Side-chain swaps in a nanobody against a YtkA-like domain

The starting design was a nanobody (VHH) of 125 residues, modelled against a YtkA-like domain-containing protein from Bacillales. It sat against the target's strands and neighboring loops, making contact mainly through CDR2 and CDR3. Every structure described here, and every gain, loss or lack of change, was computed rather than measured.

Target sequence: MKKIAGFVLLAGILLTGCGSDNDWVANVQAPAQYIGEQELPITIEIKEQGQPVTGLQVKAQFEMKKMDHGKVEAMFTDGGNGTYTGKVKLPMGGEWLVNVNMSNGKRTEEQTLQFKTERVEAK

Starting nanobody sequence: QVQLVESGGGLVQAGGSLRLSCAASGRTGRLAAMGWFRQAPGKEREFVAAIDLFFGTTYYADSVKGRFTISRDNAKNTVYLQMNSLKPEDTAVYYCAAGRRGRFYLEDPESYNYWGQGTQVTVSS

Modelled complex:
Amino acid sequence: MKKIAGFVLLAGILLTGCGSDNDWVANVQAPAQYIGEQELPITIEIKEQGQPVTGLQVKAQFEMKKMDHGKVEAMFTDGGNGTYTGKVKLPMGGEWLVNVNMSNGKRTEEQTLQFKTERVEAK
Amino acid sequence: QVQLVESGGGLVQAGGSLRLSCAASGRTGRLAAMGWFRQAPGKEREFVAAIDLFFGTTYYADSVKGRFTISRDNAKNTVYLQMNSLKPEDTAVYYCAAGRRGRFYLEDPESYNYWGQGTQVTVSS
């Protein structure tokens, strides 16, 4: 009788909610590399208590972490599954801060995220 | 750190119109929304209208939908409330309010950090 060696790490942290609504939690995904003249596709995944949140208006402002080159702004389109997609033309690679603004018309939230990308030349 | 200055209140006959203005000054770069609340004698303050300064989305109380329009100046930091087809029950002190970015509920007065002094609107029959 072959036993599957598995151990379950239970994180015993109980989160006690204190508000009427839970936070929208955003995560950003970007390609690690992009070709300098092309728009970079960005994905923002939004969840509430681990469940996808659909139907939001999503706009993000991009700025470099170490340099002031102003802000680049993009609107994001809901794919219908809590995954929001947009395209942005960045002047250079590096570390980027992404200020994500989310709204359902009555409620808005803001979250700052980060990603890193490298600008490469076309082969 | 934000100052709100309202103007445009007054006396008007039922069926008439007024336009309220609210100018925000100071550290306005982190404002998420601006809106209008009103308080009639003997009643609690109630939500009227708000505009999300980031998305431009407007939201109205059911009692004013189709009669009132909230808008903002292209220069931003100033909002207007166009009030048409006014009724005696619209008589109240109208307060401008603004709130900072973060978790924000447009119709909830507790989301708003800054308040104007109020302007009286009186609608006579």

Residues are numbered sequentially along each chain, without an antibody numbering scheme. In CDR2, F54 and F55 lay across the target strands that carry K59 and N101, while T57 and Y59 hydrogen-bonded to target Q57 and K106, respectively. In CDR3, F104 and L106 paired their backbones with target T108 and K106, and Y105 reached target D21 and R107. The binder's arginines met acidic groups: R30 of CDR1 and R101 formed salt bridges with target E110, and R103 with target D23 and E109. Each candidate was made from, and compared with, the best design so far, called the working design.

Candidate 1. The swap Y59E replaced a CDR2 tyrosine that had rested against target K106 and hydrogen-bonded to it. It was expected to make little difference, and the working design stayed as it was. The glutamate still lay against the lysine, but the hydrogen bond was gone and no salt bridge took its place. This suggested that the tyrosine's bond was worth little, and it showed that neighboring opposite charges need not pair.

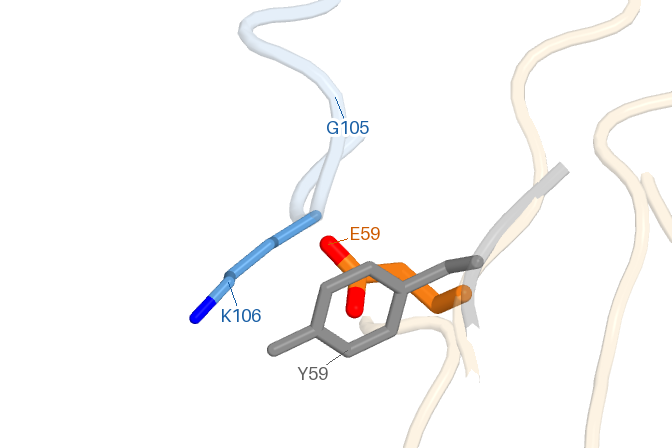
Y59E beside target G105 and K106, with the old side chain in gray, the new one in orange and target residues in blue. The close-ups each come from a single predicted structure, whose polar contacts are dashed; some don't hold up in repeat predictions, and the text doesn't count them.

Candidate 2. In CDR3, L106 lay against target K106 and shared a backbone hydrogen bond with it. The swap L106K was expected to hurt and was set aside. The new lysine only grazed target G105 and K106, and the backbone bond disappeared. Other contacts shifted too: binder T57 lost its bond to target Q57, while binder R101 gained one to target Q61 but came near the like charge of target K71. Placing a positive side chain beside the target's lysine probably unsettled the loop.

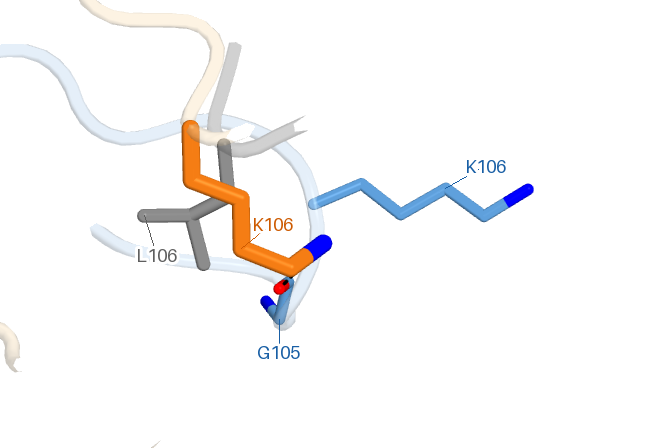
L106K with target G105 and K106.

Candidate 3. R103E+F104D put acids at adjacent CDR3 positions. R103 had formed salt bridges with target D23 and E109, despite lying near target R107, and F104 had paired its backbone with target T108. The combination was expected to hurt badly and was dropped. The nanobody could no longer be placed reliably, so there were no new contacts to interpret. Turning a positive charge negative beside the target's acids was a plausible cause, although the effects of the swaps could not be separated.

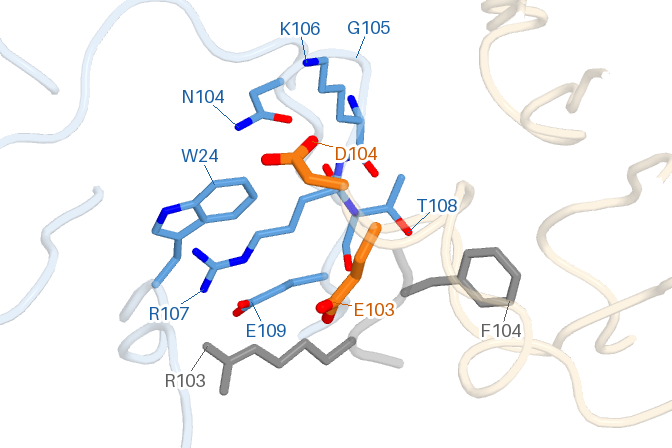
R103E+F104D laid onto the earlier design's pose, near target R107, T108 and E109.

Candidate 4. L106G removed the leucine side chain that rested on target K106, at a position that also bonded to that residue's backbone. A large loss was expected, and leucine was retained. The candidate had no dependable placement on the target. Glycine can make the same backbone hydrogen bond, but it offers no side chain for packing and makes a loop more flexible. Taken with the lysine result, this suggested that leucine's nonpolar bulk held the backbone where it could pair.

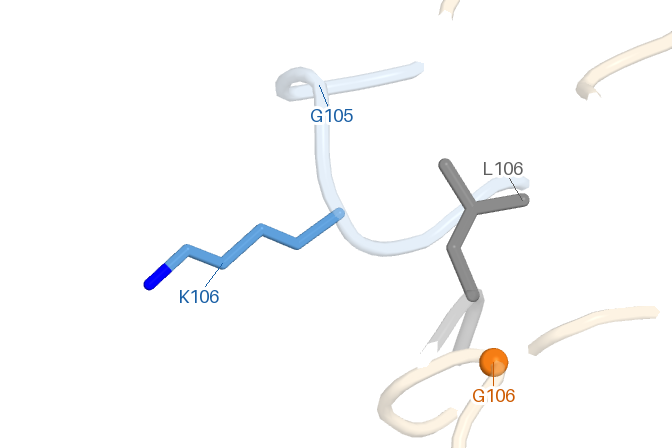
L106G with target G105 and K106.

Candidate 5. Y59S+F104V shortened both the tyrosine that bonded to target K106 and the phenylalanine whose backbone paired with target T108. Together the swaps were expected to help, and this candidate became the working design. S59 had only a marginal contact with target K106, whereas V104 kept the backbone bond and added side-chain packing against target T108. Elsewhere, binder G102 paired its backbone with target E110, D52 hydrogen-bonded to target T108, and T57 met target G105. Valine favors an extended backbone and may have let CDR3 line up more closely with the target strand, but neither swap was tested alone.

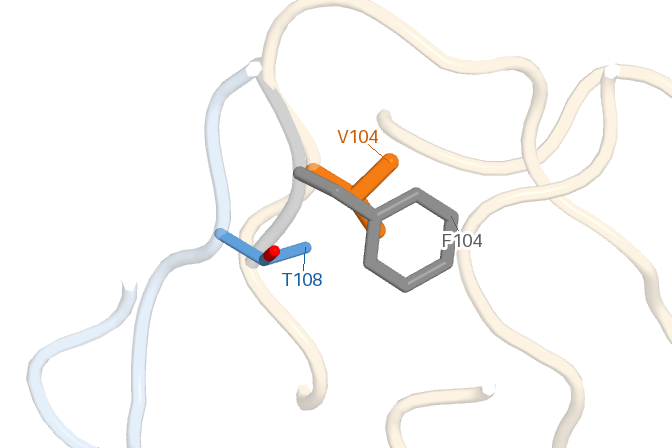
F104V with target T108.

Candidate 6. F55Y+E107R altered both CDR2 and CDR3. F55 had covered a broad patch formed by target Q57, V58, K59, N101, M102 and S103, and E107 in the working design formed a salt bridge with target K106. This pair was expected to hurt severely and was not kept. No trustworthy pose emerged. The added hydroxyl might have fitted poorly in the patch, or the arginine might have repelled the target's lysine; the result could not distinguish these explanations.

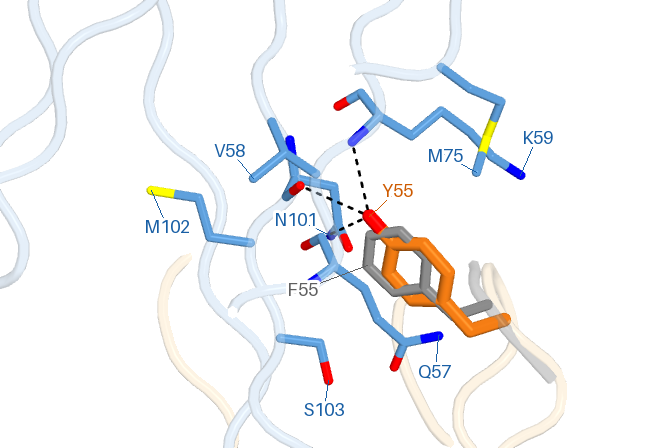
F55Y among target Q57, V58, K59, N101, M102 and S103.

Candidate 7. E107D kept the negative charge of the glutamate that paired with target K106, while shortening it by one methylene group. The expected effect was about neutral, so glutamate remained. The aspartate made no steady contact with the target, presumably because its reach was too short. Since the salt bridge could be lost without an evident penalty, it appeared to contribute little.

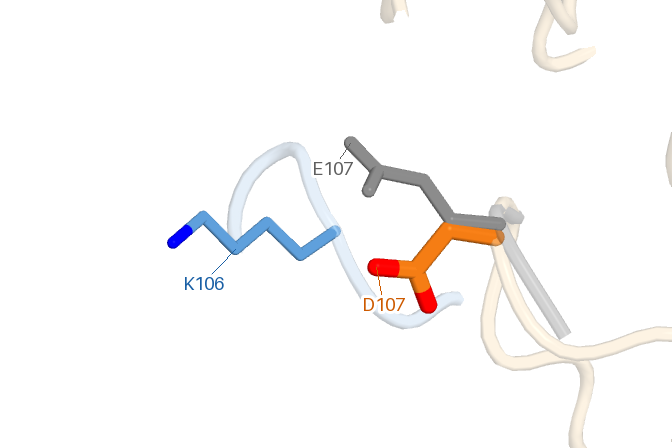
E107D with target K106.

Candidate 8. V104 both packed against target T108 and paired with its backbone. Exchanging it for a small polar residue, V104S, was expected to hurt greatly, and valine stayed. Serine preserved the backbone bond and even added another hydrogen bond to target T108. However, the packing was lost, as was the backbone bond between binder G102 and target E110. The extra hydrogen bond was apparently a poor substitute for a branched, nonpolar side chain that supported the strand pairing.

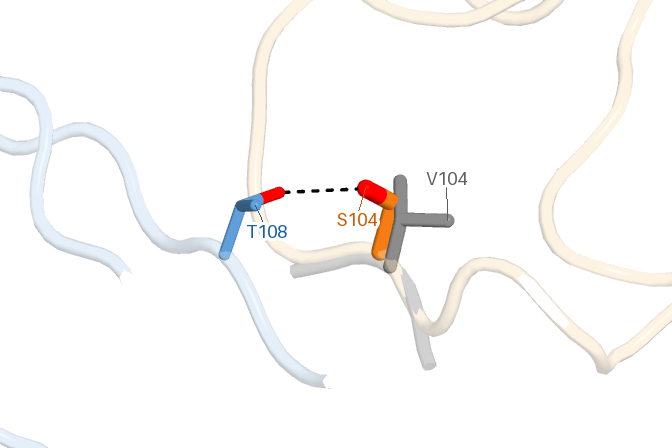
V104S with target T108.

Candidate 9. F54I replaced an aromatic ring in CDR2 with a branched aliphatic group. In the working design, F54 lay against target N101 and made a hydrogen bond from its backbone to target K59. The swap was expected to help and was carried forward. Isoleucine kept both interactions, while binder D52 lost its hydrogen bond to target T108. The contacts did not explain the gain, though they indicated that this position had no need of a ring.

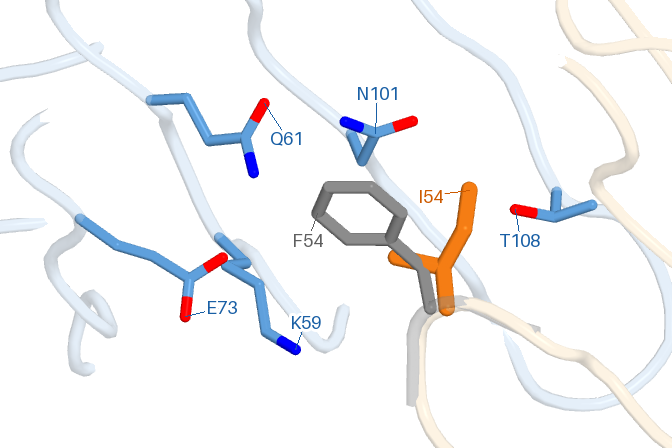
F54I with target K59, Q61, E73, N101 and T108.

Candidate 10. By this stage, the CDR3 tyrosine at position 105 simply rested against target R107. Y105D was expected to help, and it joined the working design. The aspartate stayed against the arginine and added a salt bridge to it. Binder D52 also made hydrogen bonds to target S103 and T108, and binder R103 made one to target N22. Charge complementarity was the likely reason for the gain, perhaps especially useful because target R107 also lay near the positive charge of binder R103.

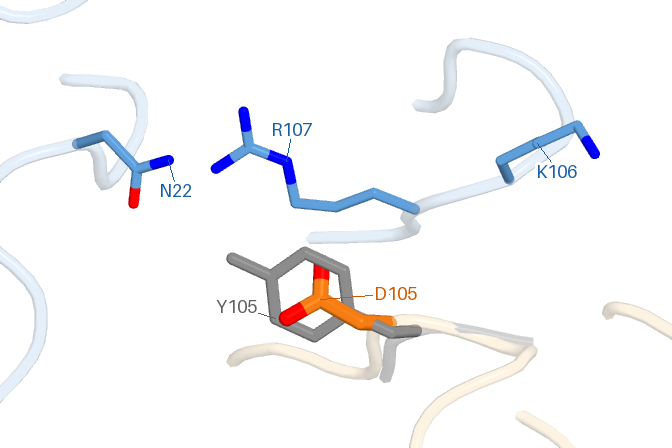
Y105D with target N22, K106 and R107.

Candidate 11. I54Q+T57Y changed the isoleucine that lay against target N101 and bonded through its backbone to target K59, along with a threonine that now only brushed target Q57 and G105. The pair was expected to hurt, leaving the working design unchanged. Q54 retained the backbone bond but no longer packed against target N101, while Y57 spread over target Q57, S103 and G105. The lost nonpolar packing may have outweighed the tyrosine's added contact, although the tyrosine itself could also have been at fault.

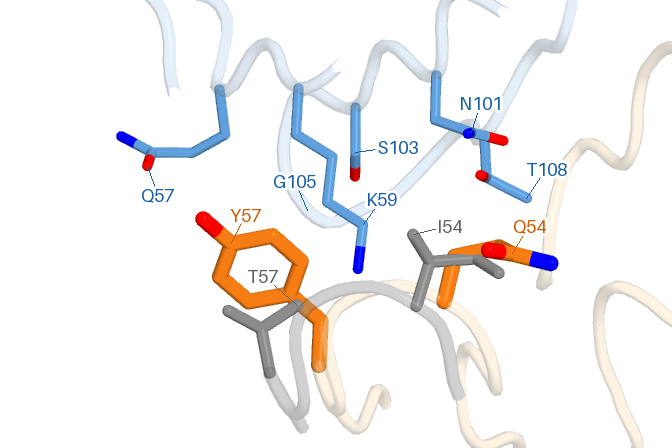
I54Q+T57Y with target Q57, K59, N101, S103 and G105.

Candidate 12. V104L placed a longer nonpolar side chain where valine had packed against target T108 and paired with its backbone. This was expected to hurt, and the swap was discarded. Leucine kept both interactions, and binder F55 gained a contact with target M75, but binder D52 lost its hydrogen bonds to target S103 and T108 and its packing against the latter. Leucine branches farther from the backbone than valine does, and its extra length may have displaced D52. Shape therefore seemed to matter here as well as hydrophobicity.

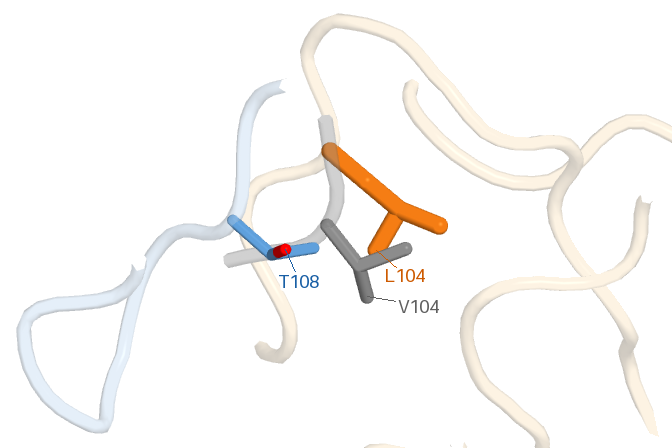
V104L with target T108.

Candidate 13. R103K conserved the charge of an arginine that formed salt bridges with target D23 and E109, hydrogen-bonded to target N22, and lay against target R107 and E109. The exchange was expected to hurt, so arginine was kept. Lysine held on to the packing and the salt bridge with target D23, and remained near the like charge of target R107. It lost the salt bridge with target E109 and the bond to target N22, while binder D52 lost contact with target T108. Arginine's broad guanidinium group could probably engage several partners at once in a way that lysine's single amino group could not.

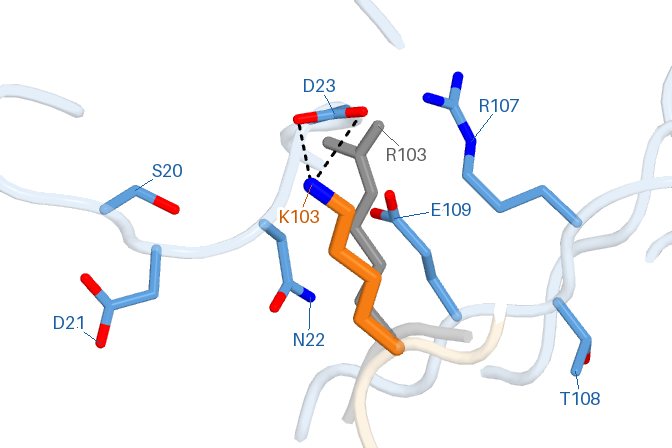
R103K with target N22, D23, R107 and E109.

Candidate 14. I54V+S59Y trimmed the isoleucine that touched target N101 and bonded to target K59, and restored tyrosine in place of a serine that skimmed target G105 and K106. No appreciable net change was expected, and neither swap was adopted. V54 kept the isoleucine's contacts and Y59 settled against target K106, while binder E107 lost its salt bridge to that lysine. Both positions appeared tolerant of these substitutions, although opposing effects could have cancelled.

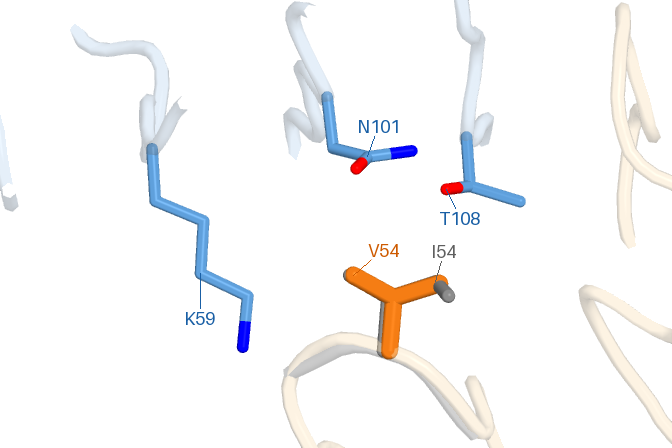
I54V with target K59, N101 and T108.

Candidate 15. F55T put a small polar side chain in place of the ring that spanned target Q57 to K59 and N101 to S103. It was expected to hurt heavily and was rejected. The modelled nanobody no longer had a well-defined position on the target. Threonine was probably too small to cover both strands, which pointed to the phenylalanine as an anchor. Size was not necessarily sufficient, since the candidate carrying tyrosine here had also fared poorly, albeit with a second swap.

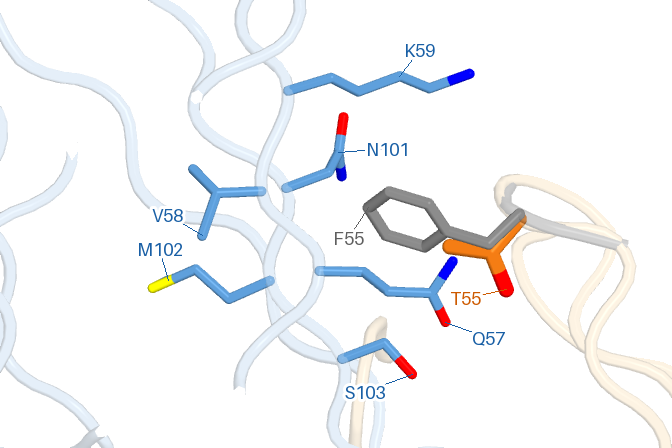
F55T laid onto the earlier design's pose, with target Q57, V58, K59, N101, M102 and S103.

Candidate 16. S59A removed the hydroxyl from a serine that made only glancing contact with target G105 and K106. It was expected neither to help nor to hurt noticeably, and serine stayed. Alanine just brushed target G105, and binder E107 again lost its salt bridge with target K106. The result fitted the view that both position 59 and this salt bridge were peripheral.

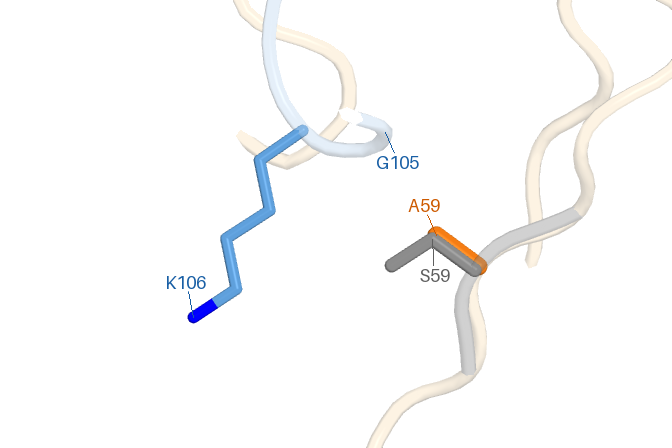
S59A with target G105 and K106.

The best design overall was candidate 10, which carried F54I+Y59S+F104V+Y105D. Its interface was predicted with confidence, and it was expected to be a large improvement on the starting design.

Final nanobody sequence: QVQLVESGGGLVQAGGSLRLSCAASGRTGRLAAMGWFRQAPGKEREFVAAIDLIFGTTSYADSVKGRFTISRDNAKNTVYLQMNSLKPEDTAVYYCAAGRRGRVDLEDPESYNYWGQGTQVTVSS

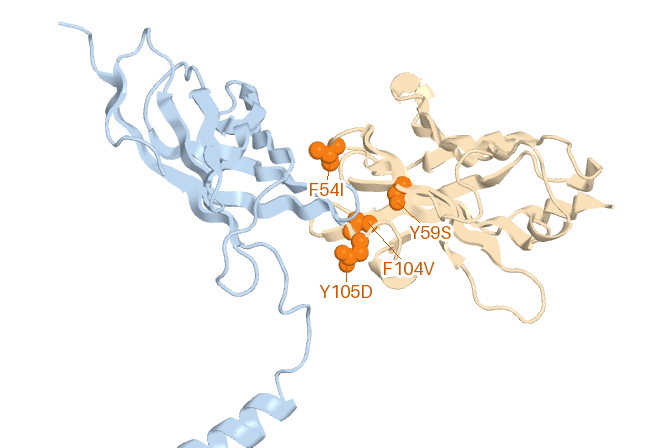
The whole final complex, with the target in pale blue, the binder in pale orange and the side chains that differ from the start as orange spheres.

For this target, the predictions favored a CDR3 that paired its backbone with the target's, through binder G102, V104 and L106 opposite target E110, T108 and K106. That pairing was best supported by compact, branched valine at 104 and nonpolar leucine at 106. Charges were best matched locally, with arginine at binder position 103 for target D23 and E109, and aspartate at 105 for target R107. Binder R30 and R101 paired with target E110, and D52 bonded to target S103 and T108, but these positions were never varied. In CDR2, the predictions favored phenylalanine at 55 across the target's strands and a branched nonpolar residue, such as isoleucine, at 54 against target N101. Binder position 59 was permissive, and the salt bridge from 107 seemed dispensable. The changes to avoid were a small polar residue at 55, serine or leucine at 104, glycine or lysine at 106, lysine at 103, and acids at 103 and 104 together.